# Designing a nanobody against a DUF3870 domain-containing protein

The target, from Sporomusaceae: MDRTFQEHMVLFSGYAKLPIGITANEIYKVVGIVVLVNVNTGEIVEADCTLATKLARRHIADALTGYNLNQGMEDLVHLIDRIYQGGAKKSLITTIRIIYDKYRNYREENHMHSSG

The starting nanobody, numbered sequentially: QVQLQESGGGLVQAGGSLRLSCAASGSVGPIIAEGWYRQAPGKEREQVAGIKYRTIAFYADSVKGRFTISRDNDTVYLQMNSLKPEDTAVYYCAAIARLDDYWTRARRYWGQGTQVTVSS

This is the structural model for those sequences.
Amino acid sequence: MDRTFQEHMVLFSGYAKLPIGITANEIYKVVGIVVLVNVNTGEIVEADCTLATKLARRHIADALTGYNLNQGMEDLVHLIDRIYQGGAKKSLITTIRIIYDKYRNYREENHMHSSG
Amino acid sequence: QVQLQESGGGLVQAGGSLRLSCAASGSVGPIIAEGWYRQAPGKEREQVAGIKYRTIAFYADSVKGRFTISRDNDTVYLQMNSLKPEDTAVYYCAAIARLDDYWTRARRYWGQGTQVTVSS
Repeated sequence: MDRTFQEHMVLFSGYAKLPIGITANEIYKVVGIVVLVNVNTGEIVEADCTLATKLARRHIADALTGYNLNQGMEDLVHLIDRIYQGGAKKSLITTIRIIYDKYRNYREENHMHSSG
Repeated sequence: QVQLQESGGGLVQAGGSLRLSCAASGSVGPIIAEGWYRQAPGKEREQVAGIKYRTIAFYADSVKGRFTISRDNDTVYLQMNSLKPEDTAVYYCAAIARLDDYWTRARRYWGQGTQVTVSS
């Protein structure tokens, strides 16, 4: 069943530089996370990321999906820190912080818009 | 497919307690998250509690300290203590499951809802 998809489903994304574990050079890769959030509830309803393998993308997506951003990001950061022991860990956590900040800013804008 | 059935709703006086249960049946891939939601007349549906990996629990500020979500095998519970008239709503159980490993997005399944009415 679907409903007309509503303005309350908002996509947030973030990207951070991926540390290259071999050598520092002028070429950087980035890691990105995209989340679809029901902004009325704070819940991440869908997630994806730019990690190279299906397994890693799925693992991170499942960790994000169903998390409620209204509880803050600490439990999510701790979850990622525990379940992902790869070279992108800090980049993923940075990206989550960026997404969380965008979500909070969006909430503040909506509050101002609802003054009518 | 997942079929969710709530039970345990009813009428209770303020200060009382209720325990909601949500039984899942059917065939589905791994459950990623479960939760309880509520919707009062004229209000938007809100997530009151959620649980991931058995240990990561979310509670809306309005229910923190009074409600507890838990999971036992295929049943999800919501223990609701110190109930207030503003807790009156239809309560829905939901689960998020992935139908396959890669091509299908995680899908949310809803129960039909159970009425909770808290009288003053």

All structures and binding effects here are computed predictions, untested by experiment.

## The CDR loops and the target's Glu43 strand

What happens with I32Y/A33R/Y53Q/R98V? Binder Ile32 packs against target Asp62 and Thr65, Ala33 grazes Thr65 and Gly66, Tyr53 touches Leu79, and Arg98 salt-bridges Asp62. The variant underperforms the starting baseline by far in silico, with no reliable pose. Crowding and a lost charge pair are plausible causes.

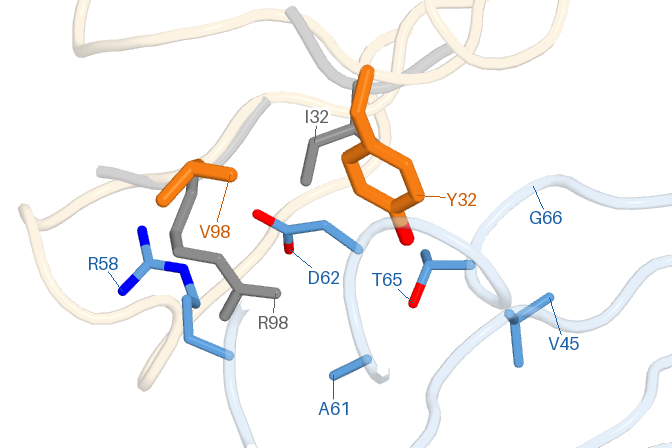
I32Y and R98V laid onto the baseline pose near target Asp62 and Thr65, with old side chains gray, new ones orange and target residues blue. These views use one predicted model apiece and draw its polar contacts as dashes; the text goes by what most predictions agree on, which may be fewer bonds.

How does I32L/R108Y compare, altering that same isoleucine and the arginine that salt-bridges target Glu43? It outperforms in silico and becomes the baseline. Leu32 keeps the isoleucine's partners, while Tyr108 hydrogen-bonds to target Glu43 and packs against it and Val45. A ring offering both polar and nonpolar contact may suit this strand, though either change could be responsible.

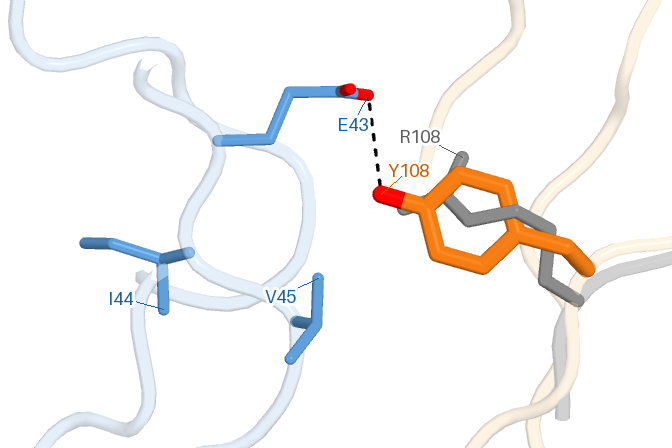
R108Y beside target Glu43, Ile44 and Val45.

What about F58W/Y102F/R105N? Binder Phe58 lies against target Asn68, Asn70 and Gln71, Tyr102 rests on target Arg58, and Arg105 salt-bridges Glu46. In silico, the variant underperforms badly. Trp58 loses target Asn70, Phe102 moves to Lys54, and Asn105 hydrogen-bonds to Glu46. These modest shifts do not readily explain so large a drop.

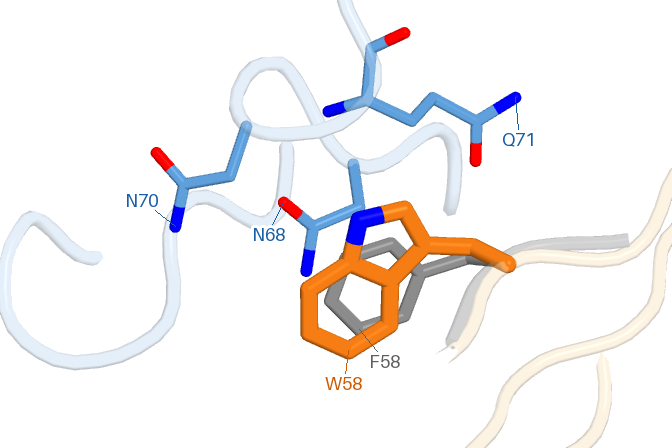
F58W beside target Asn68, Asn70 and Gln71.

What do the CDR3 prolines of L99P/R105P/A106P do? Binder Leu99 has no stable partner, Arg105 pairs with target Glu46, and Ala106 brushes Val45 and Thr65. This variant outperforms in silico, and all three changes carry forward. Only Pro106 makes steady contact, against target Thr65, so the Glu46 salt bridge appears dispensable. Proline restricts backbone motion and may hold the loop in a useful shape.

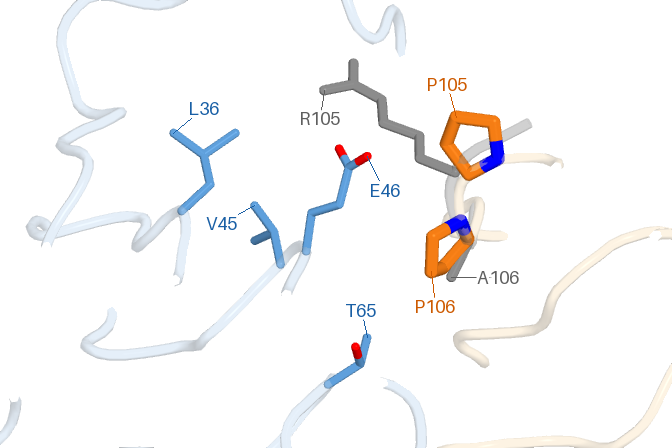
A106P and R105P near target Val45, Glu46 and Thr65.

## The target's Arg58–Asp62 helix and the loop beyond

How does A33L/R98K/Y102L fare? Binder Ala33 sits against target Gly66, Arg98 pairs with Asp62 while touching the like-charged Arg58, and Tyr102 also touches that arginine. The result is a large underperformance in silico. Lys98 keeps the salt bridge and Leu33 still meets target Gly66, but Leu102 scarcely reaches target Arg58. The pose shifts, losing packing on target Thr65 and Tyr67, so the charge pair alone seems insufficient.

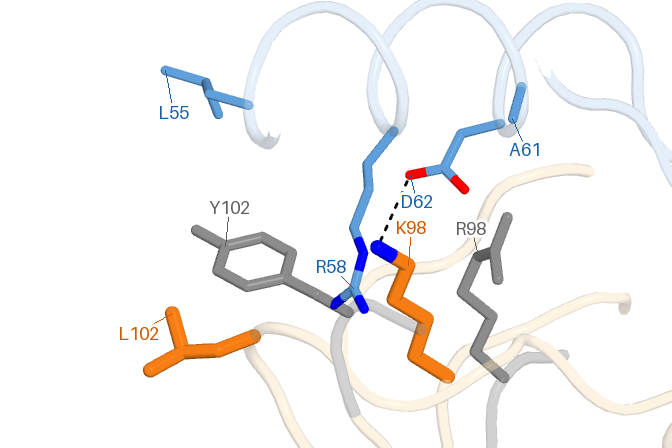
R98K and Y102L near target Arg58 and Asp62.

And R98M/Y102D, which replaces the two binder residues resting on target Arg58, one also paired with Asp62? It underperforms heavily in silico and yields no dependable pose. Methionine cannot form a salt bridge, and any attraction between the new aspartate and target Arg58 apparently fails to compensate.

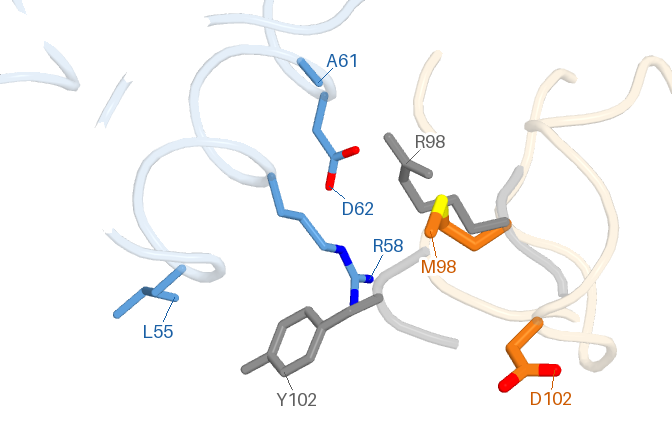
Y102D and R98M laid onto the baseline pose near target Arg58 and Asp62.

Where does L32K/F58V/Y102H land? Binder Leu32 touches target Asp62 and Thr65, Phe58 covers Asn68, Asn70 and Gln71, and Tyr102 touches target Arg58. The variant underperforms by a wide margin in silico, its placement uncertain. Lysine may fit poorly against target Thr65, but the other changes confound that inference.

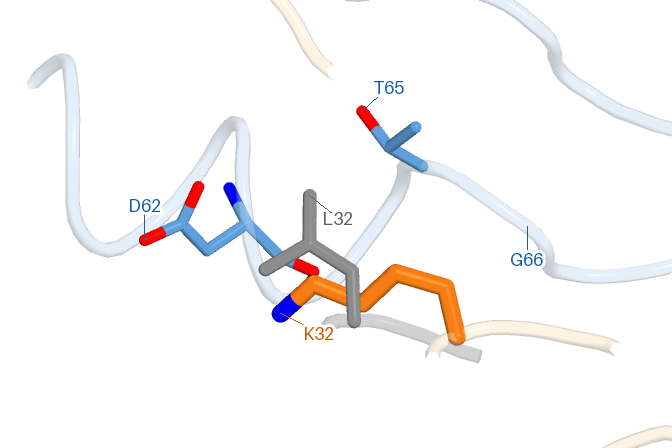
L32K near target Asp62, Thr65 and Gly66.

What follows from A57S/R98D/P105E? Binder Ala57 makes a backbone hydrogen bond with target Gln71, Arg98 pairs with Asp62, and Pro105 has no lasting contact. In silico it underperforms severely, and no trustworthy pose emerges. The new acids would face target Asp62 and Glu46, making repulsion a likely contributor.

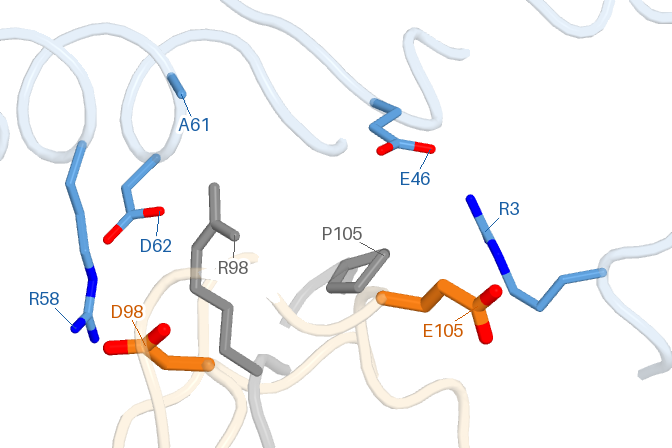
R98D and P105E laid onto the baseline pose near target Glu46, Arg58 and Asp62.

## CDR2, the framework and the surrounding contacts

How does L32Y/K52S/Y53L/I56M turn out? Besides Leu32 on target Asp62 and Thr65, it replaces Lys52, which hydrogen-bonds to the backbone of target Asp62, Ala63 and Thr65, and Tyr53 and Ile56, which both touch Leu79. It roughly matches the baseline in silico and is not kept. Ser52 and Leu53 disengage, but in a shifted pose Tyr32 hydrogen-bonds to target Asp62, Met56 reaches Gln71, and the framework gains Phe5 and Thr41. These gains may offset the losses.

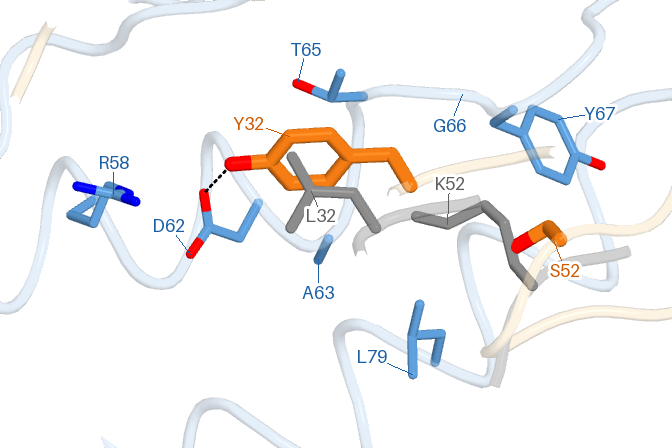
K52S and L32Y near target Asp62, Ala63, Thr65 and Tyr67.

What is the effect of F58N/D101E/Y108L? Binder Phe58 contacts target Asn68, Asn70 and Gln71, Asp101 has no regular partner, and Tyr108 holds Glu43 and Val45. The variant underperforms sharply in silico. Asn58 retains target Asn68 and Gln71, but Glu101 and Leu108 make no steady contact, and framework packing on target Glu43 disappears. Losing that cluster probably contributes, since leucine offers no side-chain hydrogen bond.

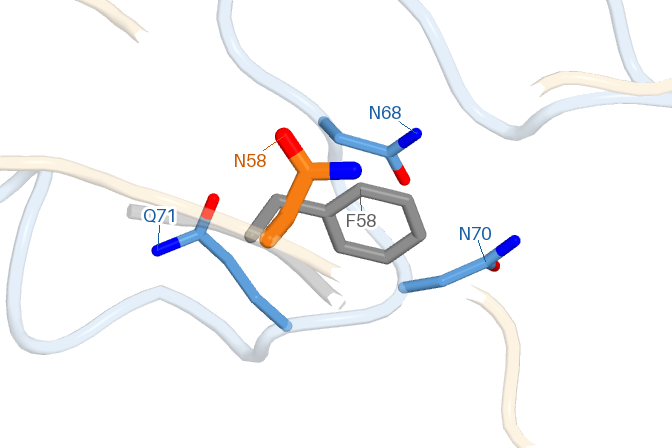
F58N beside target Asn68, Asn70 and Gln71.

What does L32K/K52Y do, replacing the leucine on target Asp62 and Thr65 and the lysine bonded to their backbone? It greatly underperforms in silico. Yet Lys32 salt-bridges target Asp62, and Tyr52 packs broadly, from Ala63 to Leu79. Of the backbone bonds at position 52, only that to target Ala63 survives, and binder Ile56 leaves Tyr67. Added contacts may not repay disturbed geometry.

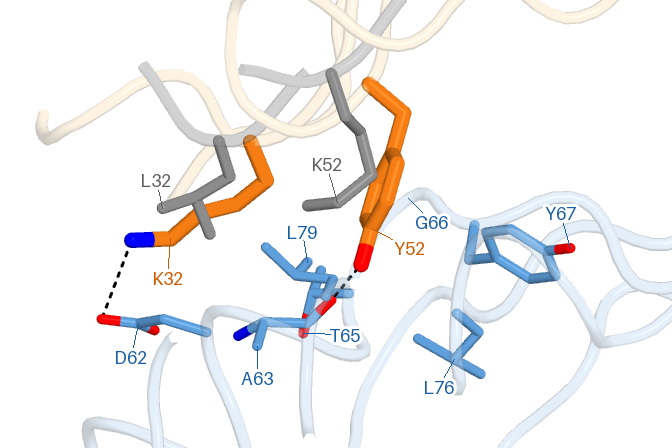
K52Y and L32K near target Asp62, Ala63, Thr65, Tyr67 and Leu79.

How about Y53G/Y102T/W103Y/Y108R? In that order, the old residues touch target Leu79, Arg58, Lys54, and Glu43 with Val45. The variant ties approximately in silico, leaving the baseline unchanged. Gly53 loses contact and Thr102 nearly does, but Tyr103 picks up target Arg58 and Arg108 restores the Glu43 salt bridge. Both target residues stay engaged, which may explain the balance.

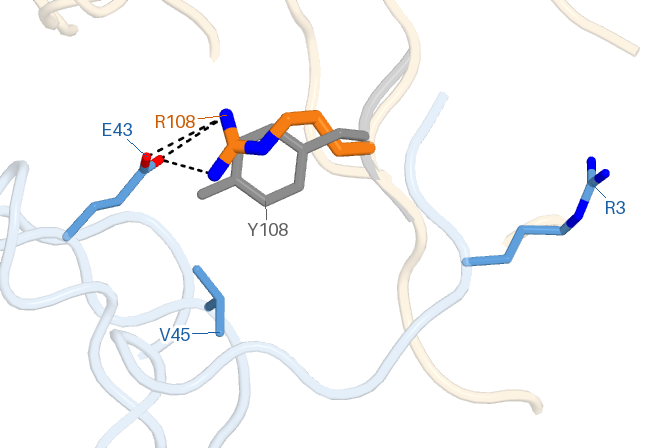
Y108R near target Glu43 and Val45.

What comes of L32Q/Y102I, where the leucine touches target Asp62 and Thr65 and the tyrosine touches Arg58? It underperforms in silico. Gln32 keeps both partners, and Ile102 makes a backbone hydrogen bond with target Arg58. The contacts give no clear explanation, though burying a polar amide could be costly.

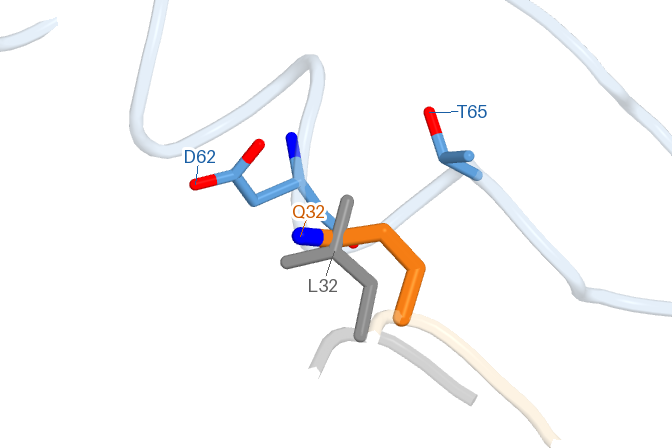
L32Q beside target Asp62 and Thr65.

How does L32K/R98Y/P106E/Y108I perform? Binder Leu32 and Arg98 meet target Asp62, Leu32 and Pro106 meet Thr65, and Tyr108 engages Glu43 and Val45. In silico, it underperforms by far, without a credible pose. The changes remove polar partners of both target acids and add an acid near them, so several causes are possible.

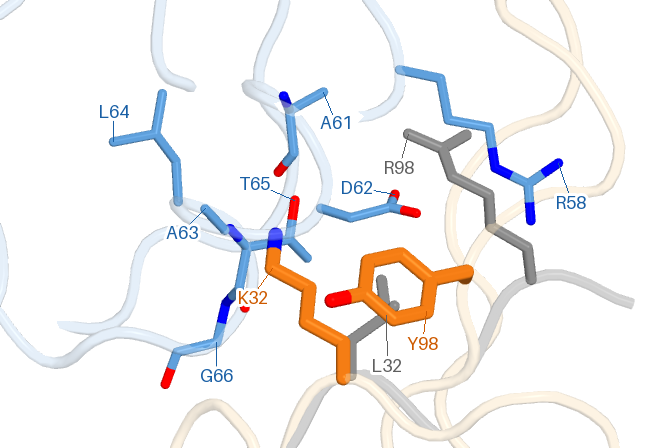
R98Y and L32K laid onto the baseline pose near target Arg58, Asp62 and Thr65.

What results from A33S/Y53R/F58N/Y102H? These binder positions rest, respectively, on target Gly66, Leu79, the Asn68–Gln71 stretch and Arg58. The variant outperforms in silico, and all four changes enter the baseline. Ser33, Arg53 and Asn58 keep most of those partners, while His102 only grazes target Arg58. Binder Gln47 and Ile96 gain contacts with target Glu43, perhaps reflecting better seating, though no single change can be credited. F58N and Y102H evidently need not be harmful, so their companions may explain the earlier losses.

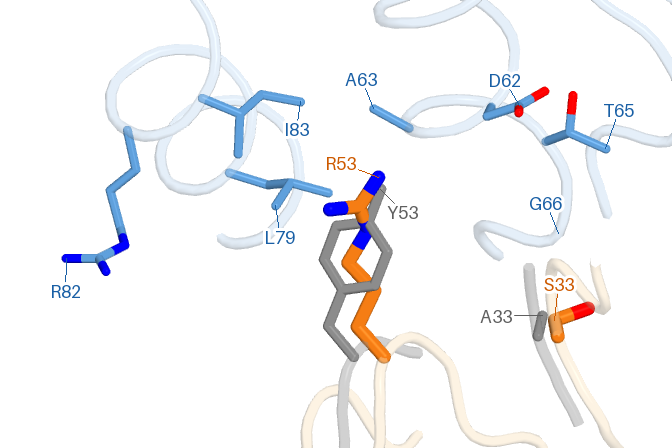
Y53R and A33S near target Gly66, Leu79 and Arg82.

And L32T/Y108Q? Binder Leu32 still touches target Asp62 and Thr65, while Tyr108 now packs against Phe5, Glu43 and Val45 and hydrogen-bonds to Asn38 and Glu43. The variant underperforms steeply in silico, with no convincing pose. Smaller, polar side chains probably leave both sites underfilled.

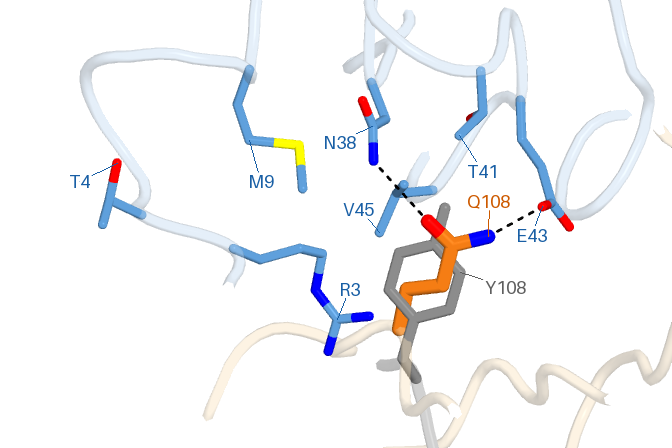
Y108Q near target Asn38, Glu43 and Val45.

## What the target asks of a binder

The best design combines I32L/A33S/Y53R/F58N/L99P/Y102H/R105P/A106P/R108Y and far outperforms the start in silico, with a confidently modeled interface.

Its sequence: QVQLQESGGGLVQAGGSLRLSCAASGSVGPILSEGWYRQAPGKEREQVAGIKRRTIANYADSVKGRFTISRDNDTVYLQMNSLKPEDTAVYYCAAIARPDDHWTPPRYYWGQGTQVTVSS

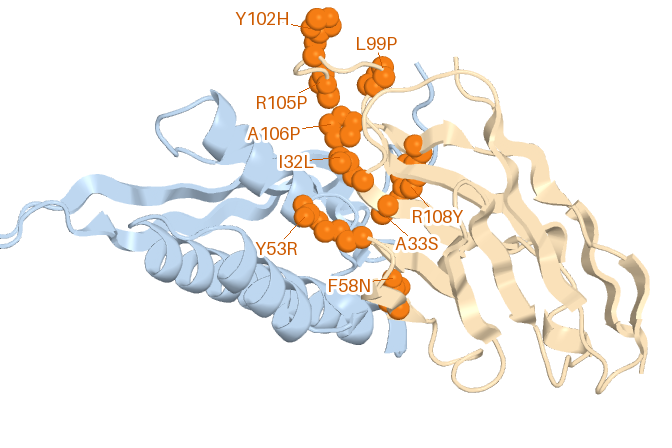
The final complex, with the target pale blue, the binder pale orange and changed side chains as orange spheres.

The predictions favor pairing both central target acids. Binder Arg98 serves Asp62, and every variant replacing it falls far behind, although it is never changed alone. Tyr108, with framework Tyr37 and Gln47, serves Glu43 while covering Phe5 and Val45; arginine there also appears workable.

Between those sites, the models favor nonpolar Leu32 against target Thr65, a small residue at 33 against Gly66, and a proline-rich CDR3. Binder Lys52 bonds to the target backbone and Ile56 covers Tyr67 and Leu79, although a shifted pose can do without them. Binder positions 53, 58 and 102 need not be aromatic.

The predictions disfavor lysine, glutamine or threonine at binder position 32, acids facing target Asp62 or Glu46, and aliphatic residues at 108, though each appears only alongside other changes.